# Reshaping a nanobody interface on acyl carrier protein

The nanobody covers an acidic surface of acyl carrier protein from Enterobacterales, centered on the first helix and the loop that follows it. Aspartates and glutamates lie there among small nonpolar side chains and exposed backbone groups.

Target sequence: MKTPQLADIIALLAETGDQDDSLQAELTVEDADKSLEELGFDSLALFNFAIMVEKEFGVHLSFDDLMNYRTISSLSDAIQHLFINRSEG

Starting nanobody: QVQLQESGGGLVQAGGSLRLSCAASGRTRGIVLMGWFRQAPGKEREFVATINRVDGELYYTDSVKGRFTISRDNAKNTVYLQMNSLKPDDTAVYYCAAARSSLGGESDPESYDYWGQGTQVTVSS

Folding the sequences together gives this model.
Amino acid sequence: MKTPQLADIIALLAETGDQDDSLQAELTVEDADKSLEELGFDSLALFNFAIMVEKEFGVHLSFDDLMNYRTISSLSDAIQHLFINRSEG
Amino acid sequence: QVQLQESGGGLVQAGGSLRLSCAASGRTRGIVLMGWFRQAPGKEREFVATINRVDGELYYTDSVKGRFTISRDNAKNTVYLQMNSLKPDDTAVYYCAAARSSLGGESDPESYDYWGQGTQVTVSS
Repeated sequence: MKTPQLADIIALLAETGDQDDSLQAELTVEDADKSLEELGFDSLALFNFAIMVEKEFGVHLSFDDLMNYRTISSLSDAIQHLFINRSEG
Repeated sequence: QVQLQESGGGLVQAGGSLRLSCAASGRTRGIVLMGWFRQAPGKEREFVATINRVDGELYYTDSVKGRFTISRDNAKNTVYLQMNSLKPDDTAVYYCAAARSSLGGESDPESYDYWGQGTQVTVSS
């Protein structure tokens, strides 16, 4: 399984973080350096995202990870690092 | 849970142009790739073009480069294929396809999760 790419992580975040599909704007790489708060993600949305990250990529995001990584790009980097280290032991 | 609706196919003379459209509906926020495949009589389905809607990268098969342009209207969840300088060899059923991940590659039809019903493009000589 290839390492999840930024684009794949953005799509997963968008899919799992928007519960009612009322938002019209799509997330793209242009949103990568915006804060998750600015993008409208609250703690429940990020918790659900972490569940899906584990399901889809086999990577565990802790509560501290979600509190420390405040942008999509930093969260994506963390997921990629965890994925690589998961495979190598 | 994603529906793809193609339009814009038809009959055109060689050298002419057509613009195909593919509207996506349903739970589309998880889509990474949207693009086009085609299948001519007696041939396997082949990759034409795709766009990664998240990073904006465009991918084309060699035989259409310079003649076909893929684009996307973000507001409408619609992908377009502008086909110029059409040749009889471009005659095929054109299928819109979408993928939730880029990990399977852009050109492999087995990596695409959702498919339209196809629209016929016929290029007469």

Residues are numbered sequentially along each chain, without an antibody numbering scheme, and belong to the binder unless labeled as the target's. Nothing here is measured experimentally: all structures and binding effects are computational predictions.

At the start, R29 in CDR1 hydrogen-bonds to the backbone of target L23. R53 in CDR2 and framework R72 form salt bridges with target E26, while V54 rests against target A7, I10 and T28. In CDR3, R100 pairs with target E15, S102 hydrogen-bonds to target D8, and L103 lies against target K2. Each variant is built on and compared with the template, the best design so far.

## R27Y and S102I

R27 only grazes target D18, whereas S102 hydrogen-bonds to target D8 through both backbone and side chain. With tyrosine and isoleucine in their places, predicted binding is greatly reduced. No reliable pose emerges. Isoleucine lacks the hydroxyl that suits a carboxylate partner, a plausible cost, though neither change is isolated.

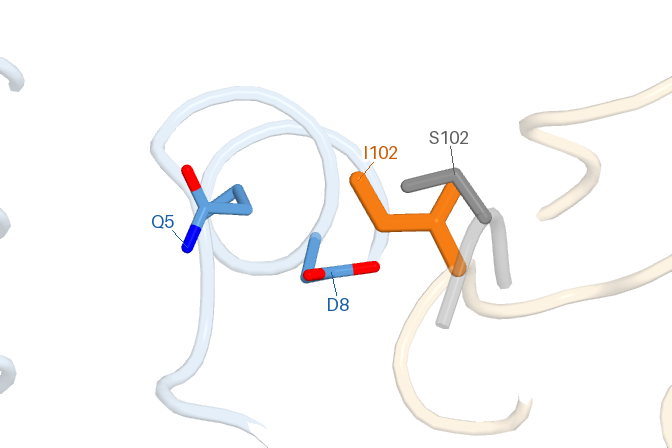
S102I beside target Q5 and D8, with the old side chain gray, the new one orange and target residues blue. Each close-up shows one of several predicted models, with close polar atoms joined by dashes; some don't hold up in repeat predictions, and the text doesn't count them.

## R27K, R29N, R53Y and V54H

R27 brushes target D18, and R29 bonds to the backbone of target L23. R53 holds target E26 and the L27 backbone, while V54 covers target A7, I10 and T28 and pairs backbones with target V29. The variant ranks far lower and cannot be placed with confidence. Removing a salt bridge while putting histidine on a largely nonpolar patch may undo the CDR2 interface.

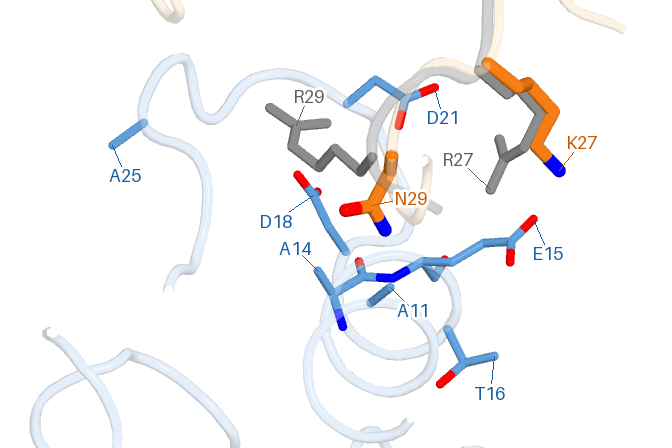
R29N and R27K, overlaid on the template's pose, near target E15, D18, D21 and A25.

## R29Y

R29 engages the target loop through a hydrogen bond to the backbone of target L23. Tyrosine is computed to be favorable, and the variant becomes the template. Y29 lies along target D18, L23, Q24, A25 and E26 and hydrogen-bonds to the backbone of target Q24. R27 also settles against target D18 and bonds to its backbone. Broader packing along the loop probably explains the gain.

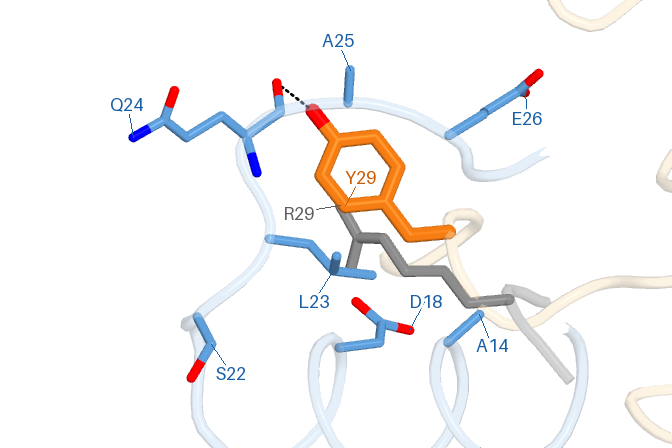
R29Y among target D18, L23, Q24, A25 and E26.

## G30N

G30 in CDR1 makes only glancing contact with target E15. Asparagine is predicted to diminish binding sharply, leaving no dependable model of the complex. Glycine takes little space and allows unusual backbone angles, and either property may matter this close to the target helix.

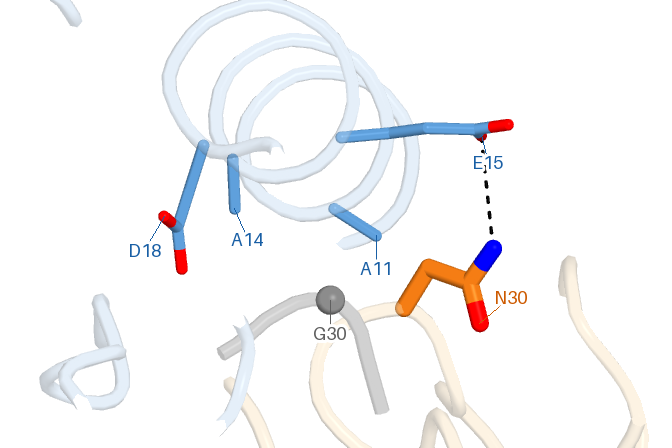
G30N facing target A11, A14, E15 and D18.

## S101L and D108N

Neither S101 nor D108, both in CDR3, has a lasting target contact. The pair of changes ranks higher and is carried forward. L101 now rests on target D8, E56 and F57, and R100 gains a salt bridge with target E56. N108 stays out of contact. Leucine reaching an aromatic ring is the likelier source of the gain, but removing a negative charge may also help against an acidic target.

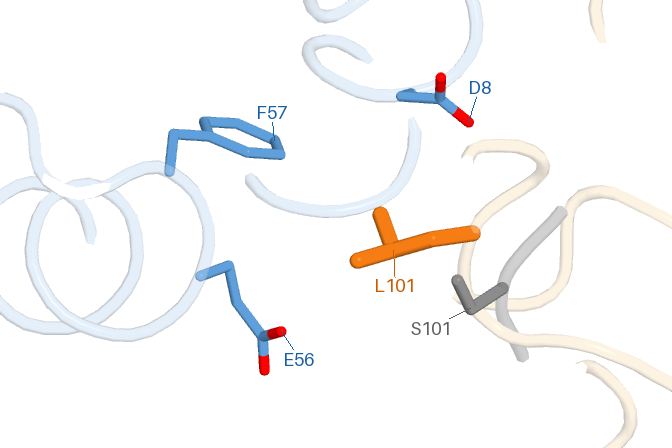
S101L with target D8, E56 and F57.

## G30V

G30 now skims target A11 and E15. Valine here is computed to be unfavorable, so glycine stays. V30 presses on target E15, Y29 gains a hydrogen bond to target D18, and L103 reaches target P4. However, R27 loses its packing on target D18 and Q19 and its bond to the target D18 backbone. The added bulk seems to shift CDR1 at the expense of R27.

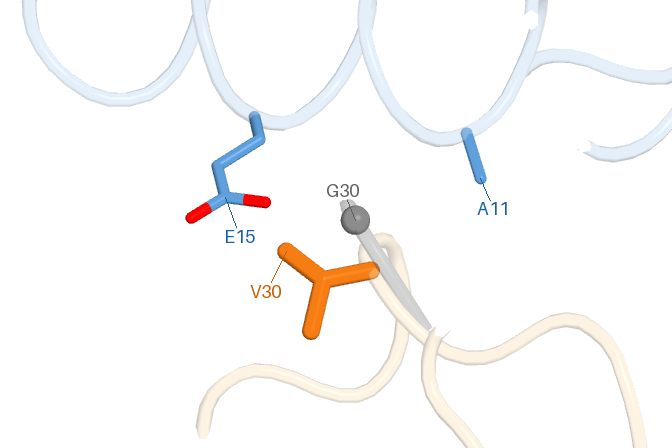
G30V next to target A11 and E15.

## R27E, Y29M, L101V and L103F

In the template, R27 forms salt bridges with target D18 and D21, and Y29 spans target A14 and the nearby loop. L101 and L103 share target D8 and F57. Predicted binding is much reduced by these changes, and the pose is uncertain. Glutamate at 27 would face like charges, making repulsion a reasonable suspect, although the other changes may contribute.

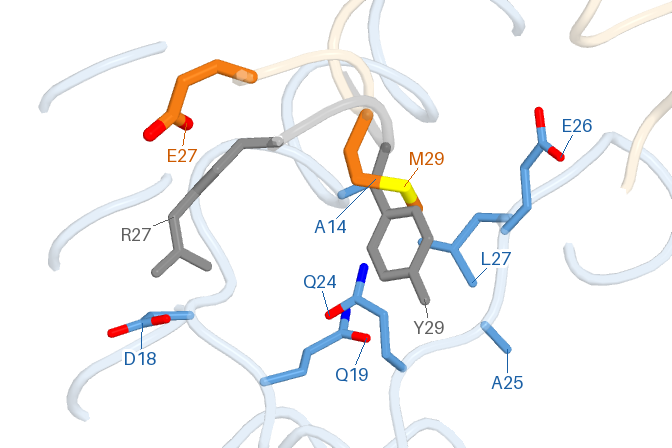
Y29M and R27E near target A14, D18, Q19 and E26.

## V32L

V32 in CDR1 touches target A7 on the first helix. Leucine is predicted to boost binding and joins the template. L32 keeps target A7 and extends to target D8 and A11, while L103 picks up target P4. The longer side chain probably fills space over the helix's small alanines that valine cannot reach.

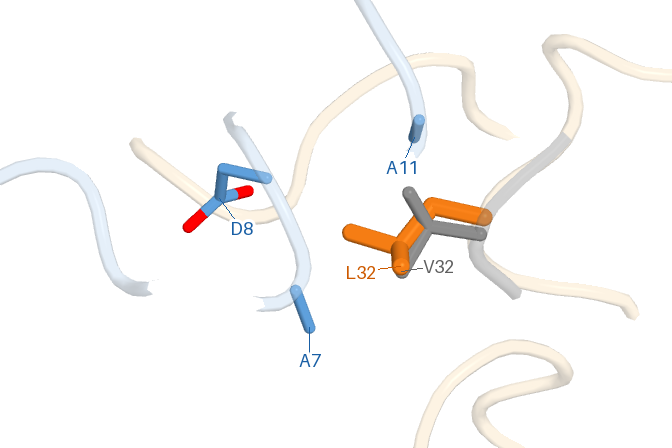
V32L against target A7, D8 and A11.

## T28N, N52M, R53N and R100H

The backbone of binder T28 bonds to target D18, and N52 lightly meets target A7. R53 pairs with target E26, and R100 with target E15 and E56. This combination ranks far lower, with no trustworthy pose. Asparagine and a mostly neutral histidine cannot match arginine's charge or reach, so lost salt bridges are a likely cause.

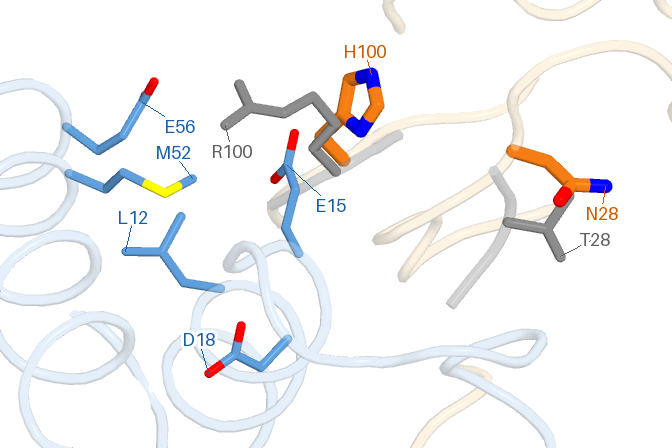
R100H and T28N with target E15, D18 and E56.

## R100I and G105V

R100 bridges target E15 and E56, while G105 scarcely reaches target K2. The pair of changes is computed to be strongly unfavorable. I100 still touches target E15 but cannot form salt bridges. D55 gains contact with target A7, but Y29 leaves target A14, and target D8 loses both the L32 packing and the S102 backbone bond. The missing charge between the glutamates is probably costly, though G105V may share the blame.

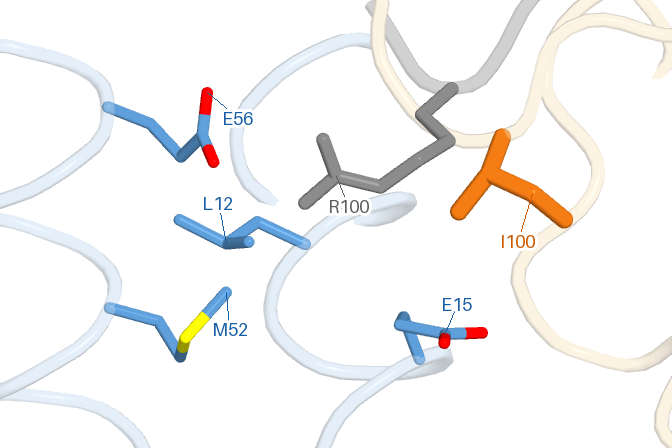
R100I among target L12, E15, M52 and E56.

## P109A

P109 in CDR3 makes no consistent contact with the target. With alanine, predicted binding is essentially unchanged, and the template keeps proline. A109 is likewise out of contact, suggesting that the ring matters little to the interface.

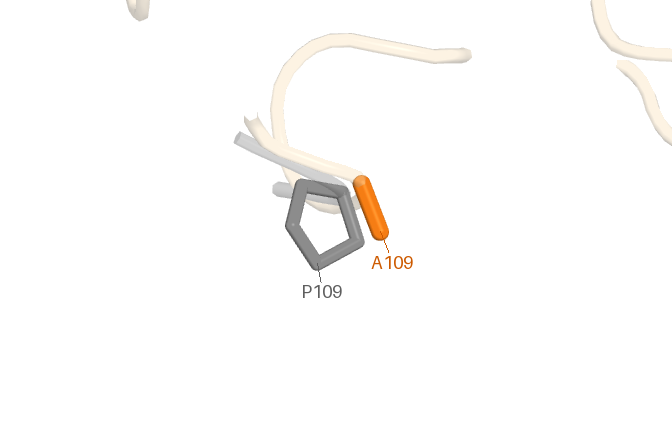
P109A, with no target residue near enough to show.

## T28S, L32F, R53S and L103I

Binder T28 bonds through its backbone to target D18, L32 covers target A7, D8 and A11, and R53 holds target E26. L103 sits on target M1, P4 and F57 and pairs backbones with target K2. Together the changes are predicted to diminish binding greatly. Without a credible pose the cause is unclear, but serine gives up the R53 salt bridge, and phenylalanine may crowd the helix.

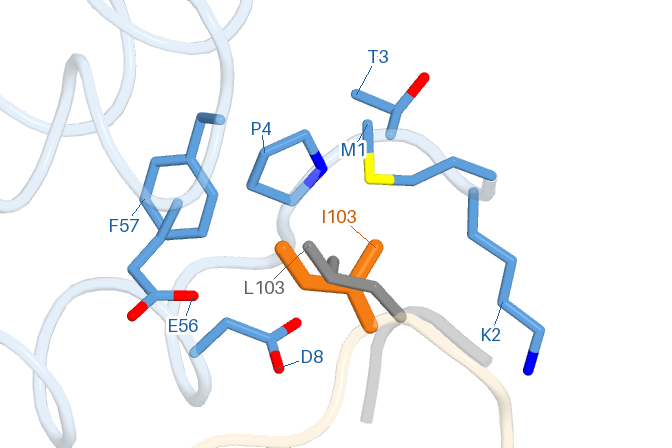
L103I, overlaid on the template's pose, near target M1, K2, P4 and F57.

## P109A and S111G

P109 and S111 lie in a stretch of CDR3 without persistent target contacts. The variant ranks about level with the template and is not adopted. Neither new residue engages the target, so any added flexibility appears to be tolerated.

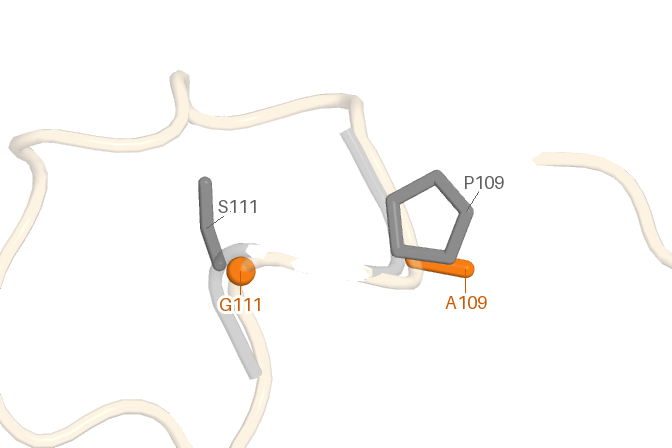
P109A and S111G, with no target residue within drawing range.

## Y29R and L103M

Y29 lies on target A14, D18, L23, A25 and E26, and L103 on target M1, P4 and F57. Predicted binding is about the same, so the template stands. M103 keeps leucine's contacts. Unlike the starting arginine, R29 here packs against target A14, D18 and A25. It also bonds to the backbones of target G17, D20 and L23 and pairs with target D21. Meanwhile R27 loses its salt bridge to target D21, and R27 and T28 lose hydrogen bonds to target D18. The gains and losses may cancel.

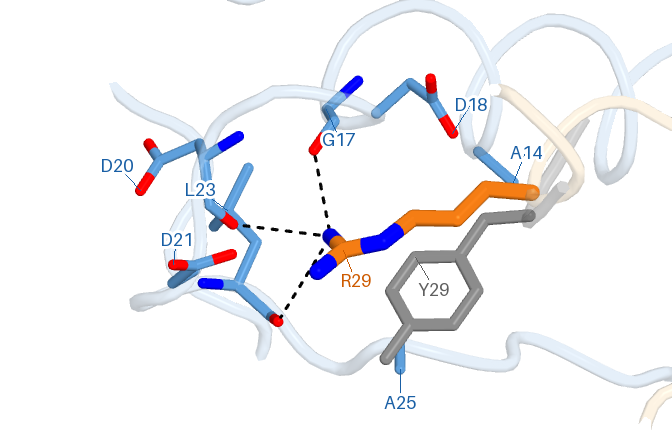
Y29R among target G17, D18, D20, D21 and L23.

## N52P and R53M

N52 has marginal contact with target A7, while R53 pairs with target E26 and bonds to the backbone of target L27. The variant is computed to be highly unfavorable, and its placement is unresolved. Methionine retains much of arginine's length without its charge or hydrogen-bond donors, which may be the problem. Proline could also distort CDR2.

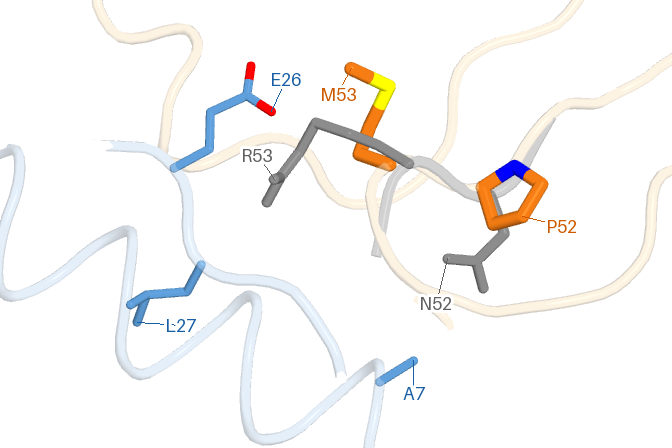
R53M and N52P, overlaid on the template's pose, beside target A7, E26 and L27.

## S111G

S111 has no stable partner on the target. Glycine alone leaves predicted binding effectively unchanged, and the template keeps serine. G111 has no partner either, consistent with a tolerant position outside the interface.

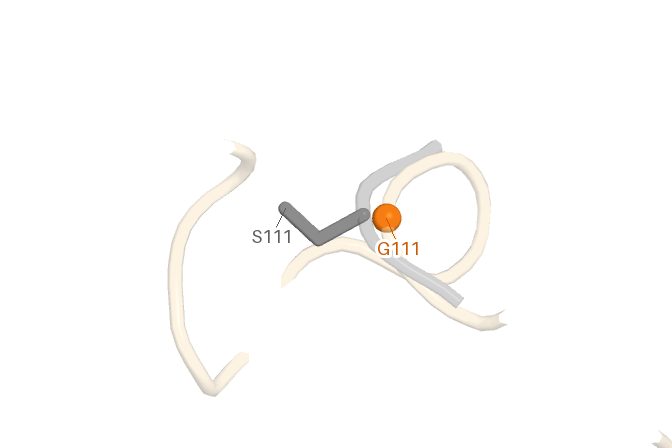
S111G, with no target residue close enough to appear.

## T28S and G30L

The backbone of binder T28 bonds to target D18, and G30 sits just at the edge of contact with target A11, A14, E15 and D18. This variant ranks much lower. L30 leans on target A14 and E15, and L103 gains target D8. But S28 disengages, and R27 loses its hydrogen bond to the target D18 backbone and its packing on target D18 and Q19. As with valine, a side chain at 30 appears to displace the preceding residues.

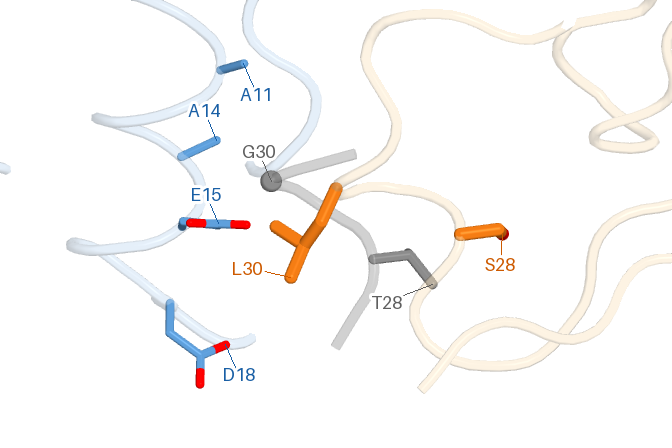
G30L and T28S facing target A11, A14, E15 and D18.

## Y29L, M34V, P109A and S111G

Y29 covers target A14, D18, L23, A25 and E26, whereas M34, P109 and S111 have no sustained target contact. Predicted binding is improved, and all four changes enter the template. L29 keeps the backbone bond to target D18 and most of the packing, exchanging target A14 for Q24. The other new residues remain out of contact. Leucine may fit the loop better, or V34 may adjust CDR1 from within, but the contacts do not settle this. P109A and S111G are about neutral in earlier variants, making them less likely causes.

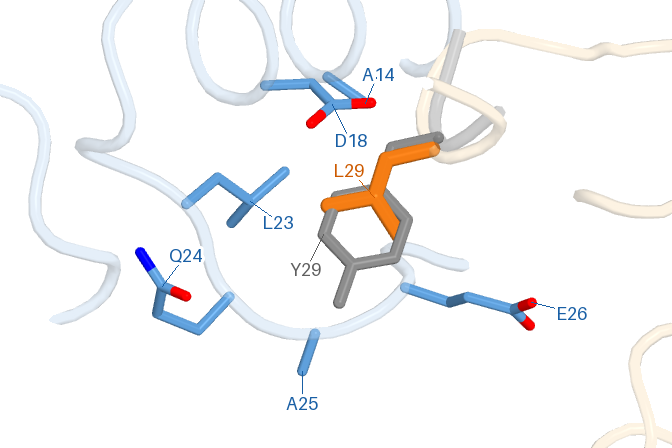
Y29L along target D18, L23, Q24, A25 and E26.

## G30P and L103A

G30 lightly brushes target A11, A14, E15 and D18, and L103 rests on target M1, P4 and F57. The changes are predicted to diminish binding markedly. P30 contacts target A14 and E15, while R27 loses its salt bridge, packing and hydrogen bond with target D18. A103 is left with only faint contacts. Both a displaced CDR1 and lost nonpolar packing probably contribute.

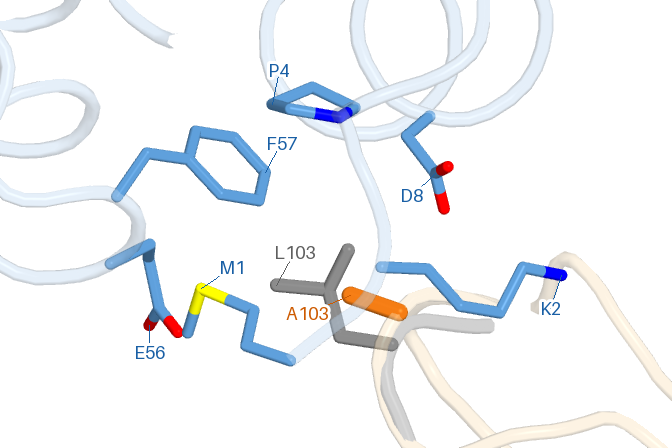
L103A near target M1, K2, P4, D8 and F57.

## The resulting design

The best design comes from the Y29L, M34V, P109A and S111G variant. It ranks far higher than the start, and its interface is predicted with confidence. Relative to the start it carries R29L, V32L, M34V, S101L, D108N, P109A and S111G.

Final nanobody: QVQLQESGGGLVQAGGSLRLSCAASGRTLGILLVGWFRQAPGKEREFVATINRVDGELYYTDSVKGRFTISRDNAKNTVYLQMNSLKPDDTAVYYCAAARLSLGGESNAEGYDYWGQGTQVTVSS

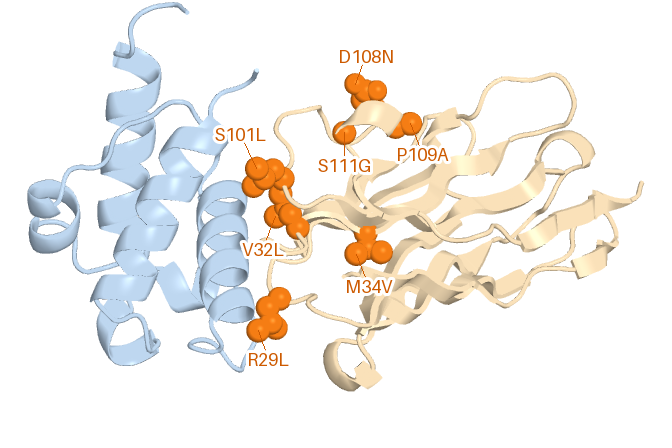
The whole final complex, with the target pale blue, the binder pale orange and side chains that differ from the start as orange spheres.

## What this target wants from a binder

The predictions favor arginines facing the target's carboxylates: R27 at target D18 and D21, R53 and R72 at target E26, and R100 between target E15 and E56. The small, polar S102 hydrogen-bonds to target K2 and D8, and E106 pairs with target K2.

Among these polar contacts, they favor nonpolar side chains with enough reach to pack. Leucine or tyrosine at 29 suits the target loop, although arginine is comparable in one later combination. L32 and V54 cover the first helix around target A7, while L101 and L103 meet at target F57. Positions 109 and 111 tolerate the small residues tried.

The clearest thing to avoid is a side chain at 30, since every variant replacing that glycine ranks lower, even when it adds contacts. Variants that remove R27, R53, R100 or S102, or shorten L103 to alanine, also rank far lower, though each carries other changes too. Overall, the predictions favor added packing that leaves neighboring salt bridges and backbone hydrogen bonds in place.